# Designing a minibinder for NEDD8

The target is the ubiquitin-like protein NEDD8: MLIKVKTLTGKEIEIDIEPTDKVERIKERVEEKEGIPPQQQRLIYSGKQMNDEKTAADYKIQGGSVLHLVLWAVGLGLYQL

The starting minibinder is: SLREALRVLRKARRLFRREGSHRKLRDLLEREIERHPFSRRIRRILNSMLKIVKIFVPYPDSEDSHRFMLEQIEEYIAVIRRMMQ

Modelled complex:
Amino acid sequence: MLIKVKTLTGKEIEIDIEPTDKVERIKERVEEKEGIPPQQQRLIYSGKQMNDEKTAADYKIQGGSVLHLVLWAVGLGLYQL
Amino acid sequence: SLREALRVLRKARRLFRREGSHRKLRDLLEREIERHPFSRRIRRILNSMLKIVKIFVPYPDSEDSHRFMLEQIEEYIAVIRRMMQ
């Protein structure tokens, strides 16, 4: 299923995932597209920070869902894309 | 100035610890950014914090979102303090 990951700058990244994919896998897909290490990523869905060990299905993510990507603020505003 | 930005972030931290309201946090940040002639770089930093707060405004406050937001405020305070050194 296709989902969108939205950055603070408004950029939207489409990634293809399965309901059984863990959040850590979603972060790896984001790394493939943006070059941001998963450990610097925080993903938010429906007002909740997502746990790496849970799956997309655990958060009831569906095709067309929008996740928000927030990066650690350490490392200046240059890192907040 | 950086000192003014730090004062705004500390005020935001105090408000959020007391109220736990993303809506009130958004309102405070918007008001302070509008009131003060911050530099472009400082405005960009404070606006990025504001964008994070806005992600949570439509949703009920929770222990997880409260903890996350306090962490974000502390990270921004640390960034501003580092820039002052």
């Amino acid at each position: 299923m296709l989902i969108k990951v939205k950055t603070l700058t408004g950029k939207e990244i489409e990634i293809d995932i399965e309901p059984t994919d863990k959040v850590e896998r979603i972060k790896e897909r984001v790394e493939e597209k943006e070059g941001i290490p998963p450990q610097q990523q925080r993903l938010i869905y429906s007002g909740k920070q997502m746990n790496d060990e849970k799956t997309a299905a655990d958060y009831k993510i569906q095709g067309g869902s929008v996740l928000h990507l927030v990066l650690w603020a350490v490392g200046l505003g240059l890192y907040q894309l | 100035s950086l000192r003014e930005a730090l004062r705004v972030l500390r005020k935001a931290r105090r408000l959020f610890r007391r109220e736990g309201s993303h809506r009130k946090l958004r309102d405070l940040l918007e008001r302070e950014i509008e009131r003060h002639p911050f530099s472009r770089r400082i405005r960009r930093i404070l606006n990025s914090m504001l964008k994070i707060v806005k992600i949570f405004v439509p949703y009920p406050d929770s222990e997880d979102s409260h903890r996350f937001m306090l962490e974000q405020i502390e990270e921004y305070i640390a960034v501003i303090r580092r820039m002052m050194q």

All structures here are modelled, and every effect on binding is a prediction drawn from them rather than a measurement.

1. Problem: Binder Ser48 grazes target Leu8, and Ile55 rests against target His68. Is binding preserved in the S48E+I55F variant? Solution: No, predicted binding falls sharply. The model cannot place the binder with confidence, so there are no new contacts to read. The added charge or the bulky ring could be responsible.

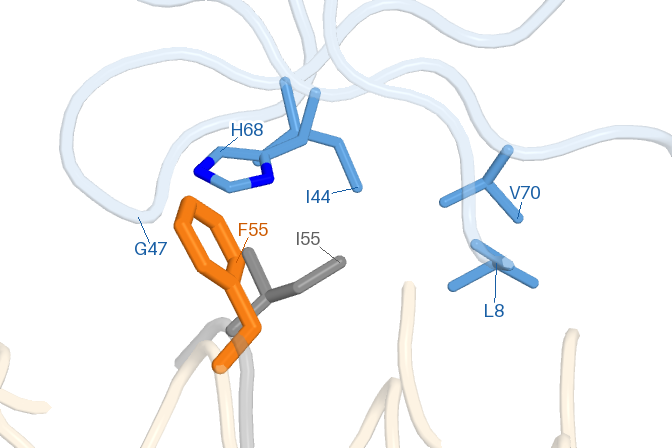
I55F near target Leu8, Ile44 and His68, with the old side chain gray, the new one orange and target residues blue. Here and below, any dashes link polar atoms that lie close in one sampled model; the discussion ignores those that don't recur across predictions.

2. Problem: In the binder's fourth helix, Glu75 forms a salt bridge with target Arg42 and contacts target Trp72 and Ala73, while Val79 skims Ala73. How does E75W+V79Y affect the favourability of binding? Solution: It is predicted to go down. Binder Trp75 trades those contacts for target Val74, and Tyr79 finds no stable partner. The rings seem to add too little to replace what is lost.

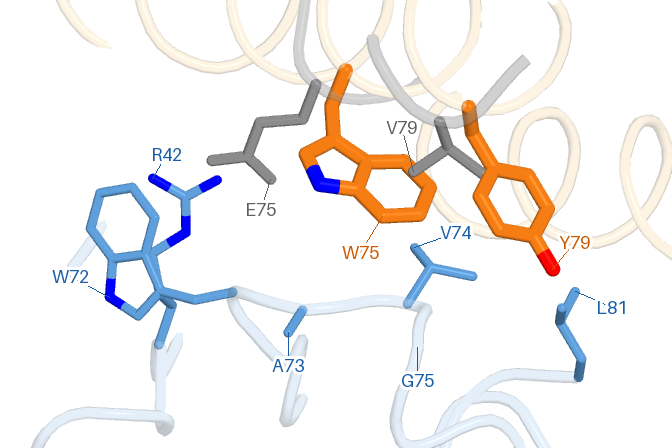
E75W+V79Y with target Arg42, Trp72, Ala73 and Val74.

3. Problem: Binder Met49 has no lasting target contact, and Gln72 hydrogen-bonds to target Arg42. True or false: with M49I+Q72M, binding is weaker than in the starting design. Solution: False; it is predicted to be stronger, making this the best design so far. Binder Met72 lies against target Trp72, Ile49 remains out of contact, and Glu75 loses its salt bridge. Flexible, nonpolar methionine plausibly suits the tryptophan ring, though neither mutation is tested alone. Both carry forward.

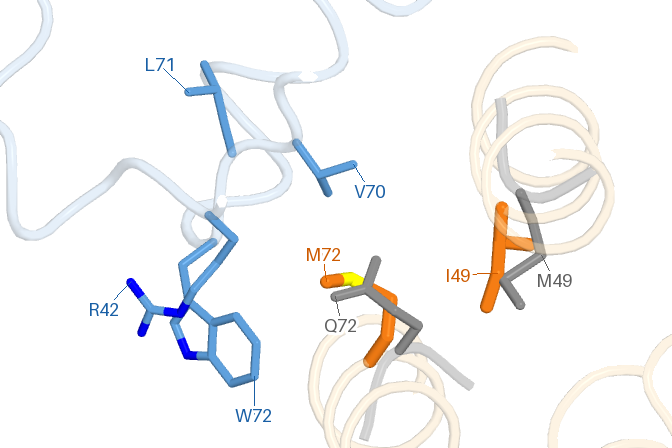
M49I+Q72M with target Arg42, Val70 and Trp72.

4. Problem: In the binder's third helix, Ile55 meets target His68, and Phe56 covers target Ile44 and Gly47. Does binding survive I55V+F56Y? Solution: It is predicted to be much reduced. Both replacements keep their partners, and contacts elsewhere come and go, leaving the size of the drop unexplained. Valine may fill the space less well, or tyrosine's hydroxyl may be costly to bury.

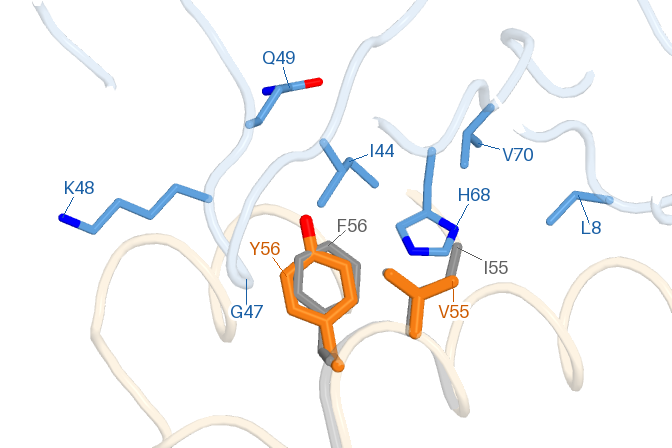
I55V+F56Y with target Ile44, Gly47 and His68.

5. Problem: Binder Lys51 leans on target Leu8, and Glu75 now touches target Val74. What does K51A+E75D do to the favourability of binding? Solution: The model says it goes down. Binder Ala51 hardly reaches Leu8, Asp75 moves to target Trp72 and Ala73, and Glu71 loses touch with Trp72. Both mutations shorten a side chain, probably giving up useful packing from the carbon stems of these charged residues.

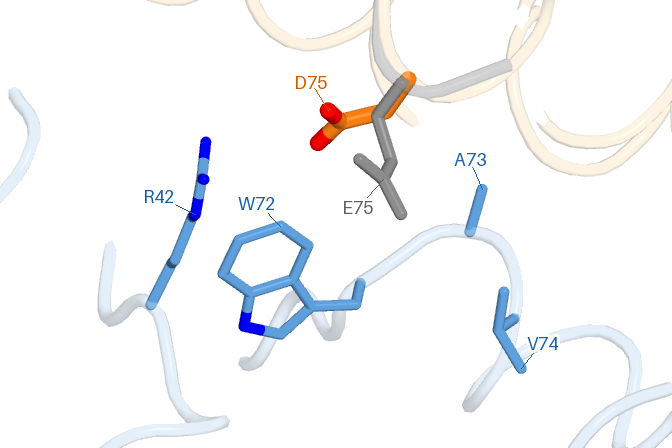
E75D with target Trp72, Ala73 and Val74.

6. Problem: Tyr59, in a binder loop, lies over target Ser46 and Gly47, while binder Val79 touches target Val74. True or false: Y59A+V79I binds less well than the best design so far. Solution: True, and by a wide predicted margin. Binder Ile79 extends to target Ala73 and Leu78, but Ala59 only brushes the target loop, and Asp64 loses its hydrogen bond to the backbone of target Gln49. Glycine leaves backbone exposed for a flat ring to cover, so losing the tyrosine is a likely cost.

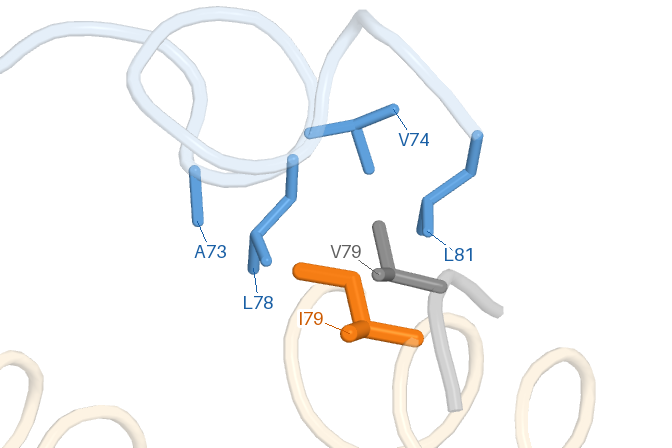
V79I with target Ala73, Val74 and Leu78.

7. Problem: Binder Glu71 and Met72 both sit against target Trp72. Is binding preserved with E71D+M72P? Solution: No, a large loss is predicted. Binder Asp71 scarcely reaches the ring, and Pro72 contacts target Leu78 instead. Besides giving up the tryptophan, this design puts proline inside a helix, where its missing backbone NH may distort the fold.

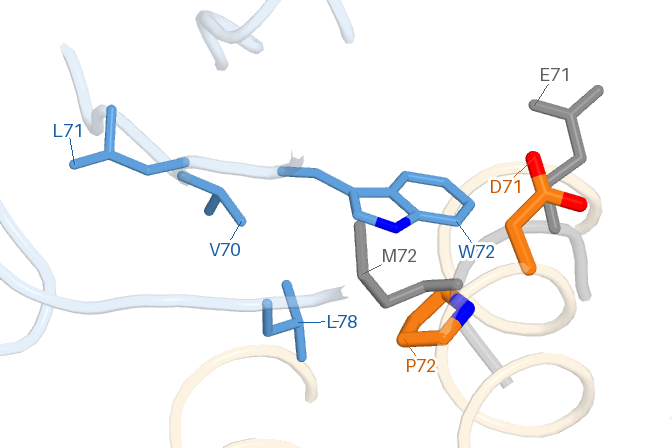
E71D+M72P with target Trp72 and Leu78.

8. Problem: Binder Asp64 hydrogen-bonds to the backbone of target Gln49, and Val79 touches target Val74. How does the favourability of binding respond to D64N+V79W? Solution: It goes up in the prediction, giving a new best design so far. Binder Asn64 keeps the hydrogen bond and nestles against target Lys48 and Gln49, while Trp79 covers target Gly77 and Leu78. Binder Lys51 also bonds to target Leu8's backbone, and Ile55 reaches target Ile44. A compact amide and a broad ring may each fit more closely, but their contributions cannot be separated. Both carry forward.

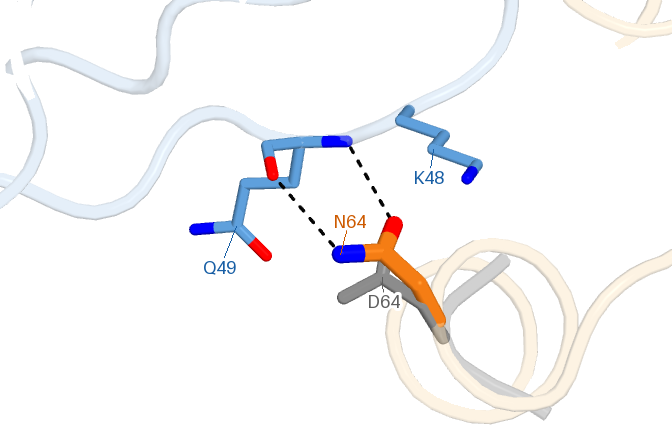
D64N with target Lys48 and Gln49.

9. Problem: Binder Ile55 now contacts target Ile44 and His68, and Glu75 contacts target Trp72 and Leu78. True or false: I55L+E75R weakens binding. Solution: False; it is predicted to bind about as well, and the best design so far stands. Both replacements keep the same partners. Leucine matches isoleucine in size, and the tolerated charge reversal suggests that binder position 75 now contributes mostly through packing.

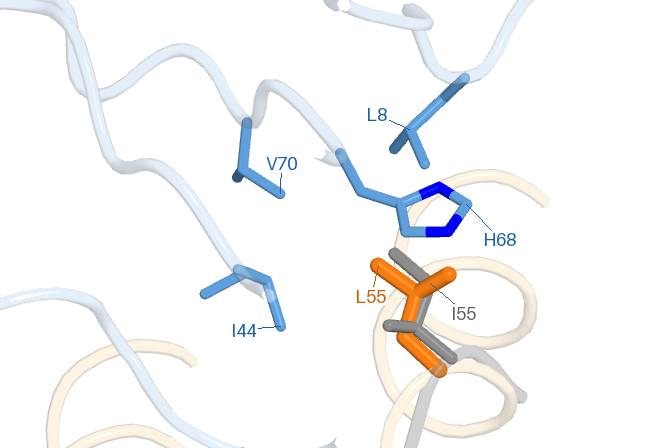
I55L with target Ile44 and His68.

10. Problem: Binder Tyr76 rests on target Leu78, while Arg82 just skims target Gly75 and Gly77. Does Y76S+R82L preserve binding? Solution: No, modelled binding is reduced. Neither replacement holds a contact, and the binder shifts, with Ile55 leaving target Ile44 and Trp79 leaving Gly77. Serine is probably too small and polar to stand in for a ring against leucine.

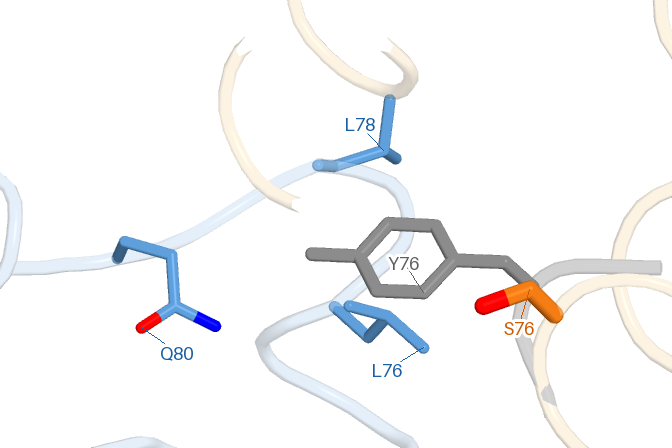
Y76S with target Leu76, Leu78 and Gln80.

11. Problem: Binder Asn64 engages target Lys48 and Gln49, and Trp79 covers target Gly77 and Leu78. How is the favourability of binding affected by N64E+W79V? Solution: The computed favourability drops. Neither new side chain stays in contact, even though glutamate could in principle pair with target Lys48. This supports the value of the asparagine and tryptophan together, without ranking them.

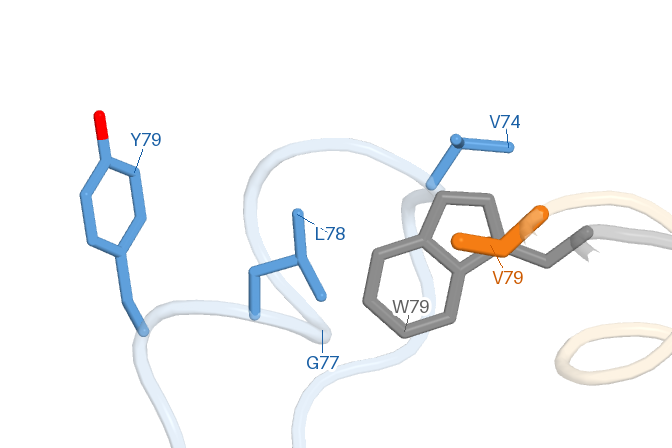
W79V with target Val74, Gly77 and Leu78.

12. Problem: Binder Asn64 sits by target Lys48 and Gln49, and Met72 by target Trp72. True or false: N64Q+M72F binds less well than the best design so far. Solution: True, it is predicted to bind far less well. Binder Gln64 retains asparagine's contacts and Phe72 adds target Val70, although Trp79 slips off target Gly77. These contacts do little to explain such a loss; the larger side chains may strain the fit.

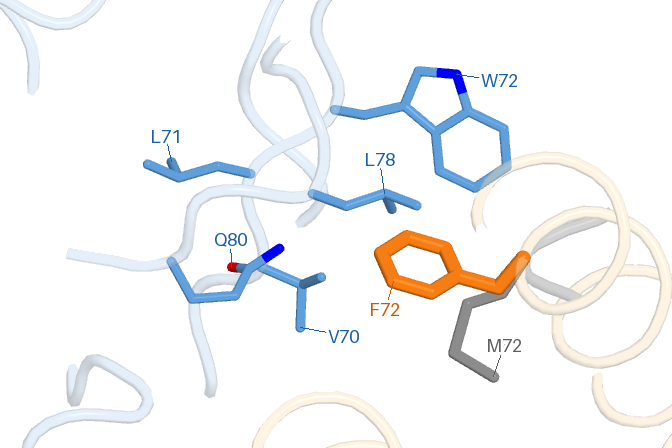
M72F with target Val70, Trp72 and Leu78.

13. Problem: Binder Glu75 touches target Trp72 and Leu78, and Arg82 lies at the fringe near target Gly75 and Gly77. Is binding maintained with E75M+R82E? Solution: Yes, it is essentially preserved in the model, so the best design so far is unchanged. Binder Met75 contacts target Trp72 and Ala73, Glu82 makes no lasting contact, and Lys51 loses its backbone hydrogen bond. Another long, flexible side chain seems to serve at 75, and the charge at 82 appears to matter little.

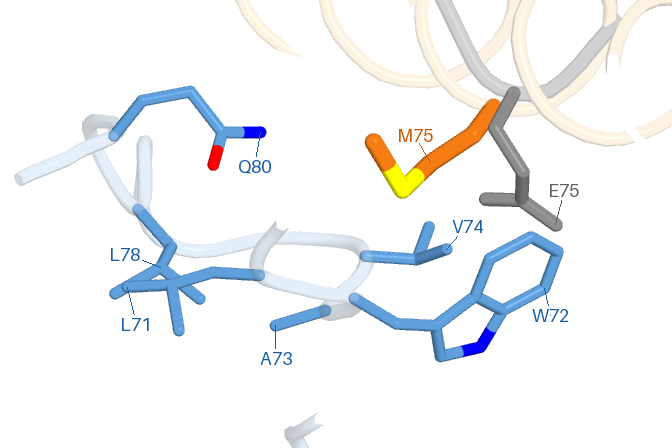
E75M with target Trp72, Ala73 and Leu78.

14. Problem: Binder Ile55 meets target Ile44 and His68, and Tyr59 covers target Ser46 and Gly47. What happens to the favourability of binding with I55A+Y59S? Solution: It is predicted to fall steeply, and no reliable binding arrangement emerges. Shrinking both side chains presumably removes much of the packing around target Ile44 and the adjoining loop.

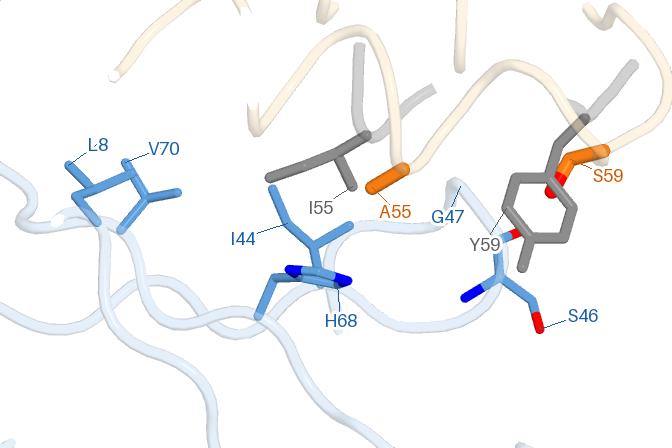
I55A+Y59S with target Ile44, Ser46, Gly47 and His68.

15. Problem: Binder Phe56 lies on target Ile44 and Gly47, and Tyr76 on target Leu78. True or false: F56A+Y76E weakens binding. Solution: True, predicted binding is far weaker. The binder docks differently, with Ala56 out of contact and Glu76 touching target Val74 and hydrogen-bonding to target Trp72 and the Gly75 backbone. The new polar bonds apparently cannot replace the lost aromatic packing.

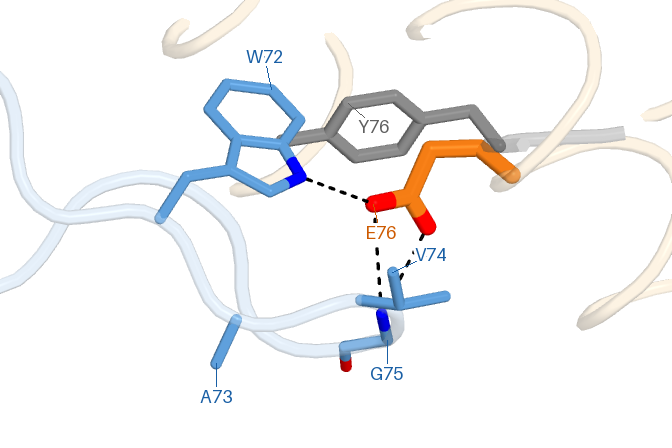
Y76E with target Trp72, Val74 and Gly75, the old binder overlaid on the new pose.

16. Problem: Binder Glu71 contacts target Trp72, and Tyr76 contacts target Leu78. Is binding preserved in the E71L+Y76M variant? Solution: Yes, predicted binding is about the same, and the best design so far stays. Binder Leu71 keeps Trp72, Met76 touches target Gly77 and Leu78, and Ile52 also reaches Leu78. Nonpolar surface with enough reach seems sufficient at both positions.

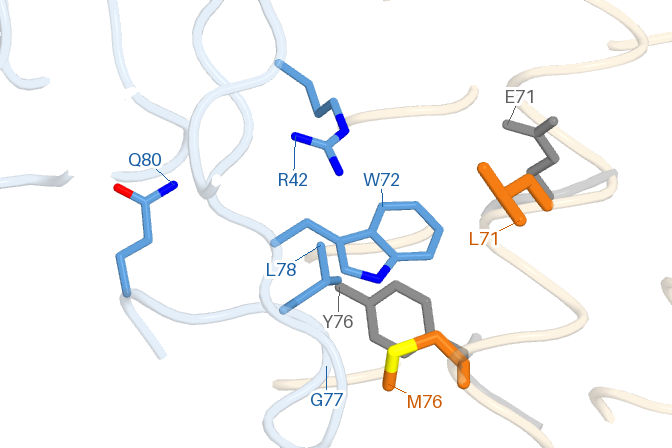
E71L+Y76M with target Trp72, Gly77 and Leu78.

The best overall is design 8, which carries M49I+D64N+Q72M+V79W and is predicted to bind far better than the start, with a confidently modelled interface.

Its sequence is: SLREALRVLRKARRLFRREGSHRKLRDLLEREIERHPFSRRIRRILNSILKIVKIFVPYPDSENSHRFMLEMIEEYIAWIRRMMQ

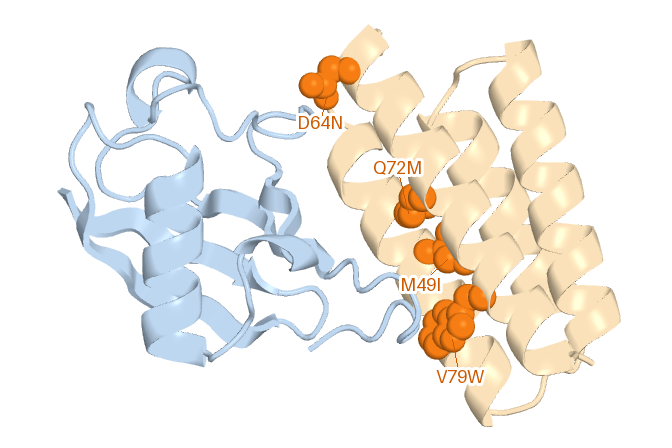
The final complex, with the target pale blue, the binder pale orange and the mutated side chains as orange spheres.

The predictions favor a binder that covers NEDD8's hydrophobic patch around Leu8, Ile44, His68 and Val70 with closely fitting side chains. Binder Lys51 and Ile52 take Leu8, Ile52 also meets Val70, and position 55 suits isoleucine or leucine. Phe56 and Phe68 lie on Ile44, while Tyr59 covers the target's Ser46–Gly47 loop. Asparagine is favored at binder position 64, where it bonds to the backbone of target Gln49.

Along the target's tail, from Trp72 to Leu78, the predictions favor packing over charge: methionine at binder position 72, tryptophan at 79, tyrosine or methionine at 76, glutamate or leucine at 71, and a long, flexible side chain at 75.

Since mutations come in pairs, the cautions are inferences. The models argue against shrinking binder positions 51, 55, 56 or 59, putting a ring at 55 or 72, lengthening the side chain at 64, or placing a small or charged residue at 76. Extra contacts alone do not ensure better predicted binding.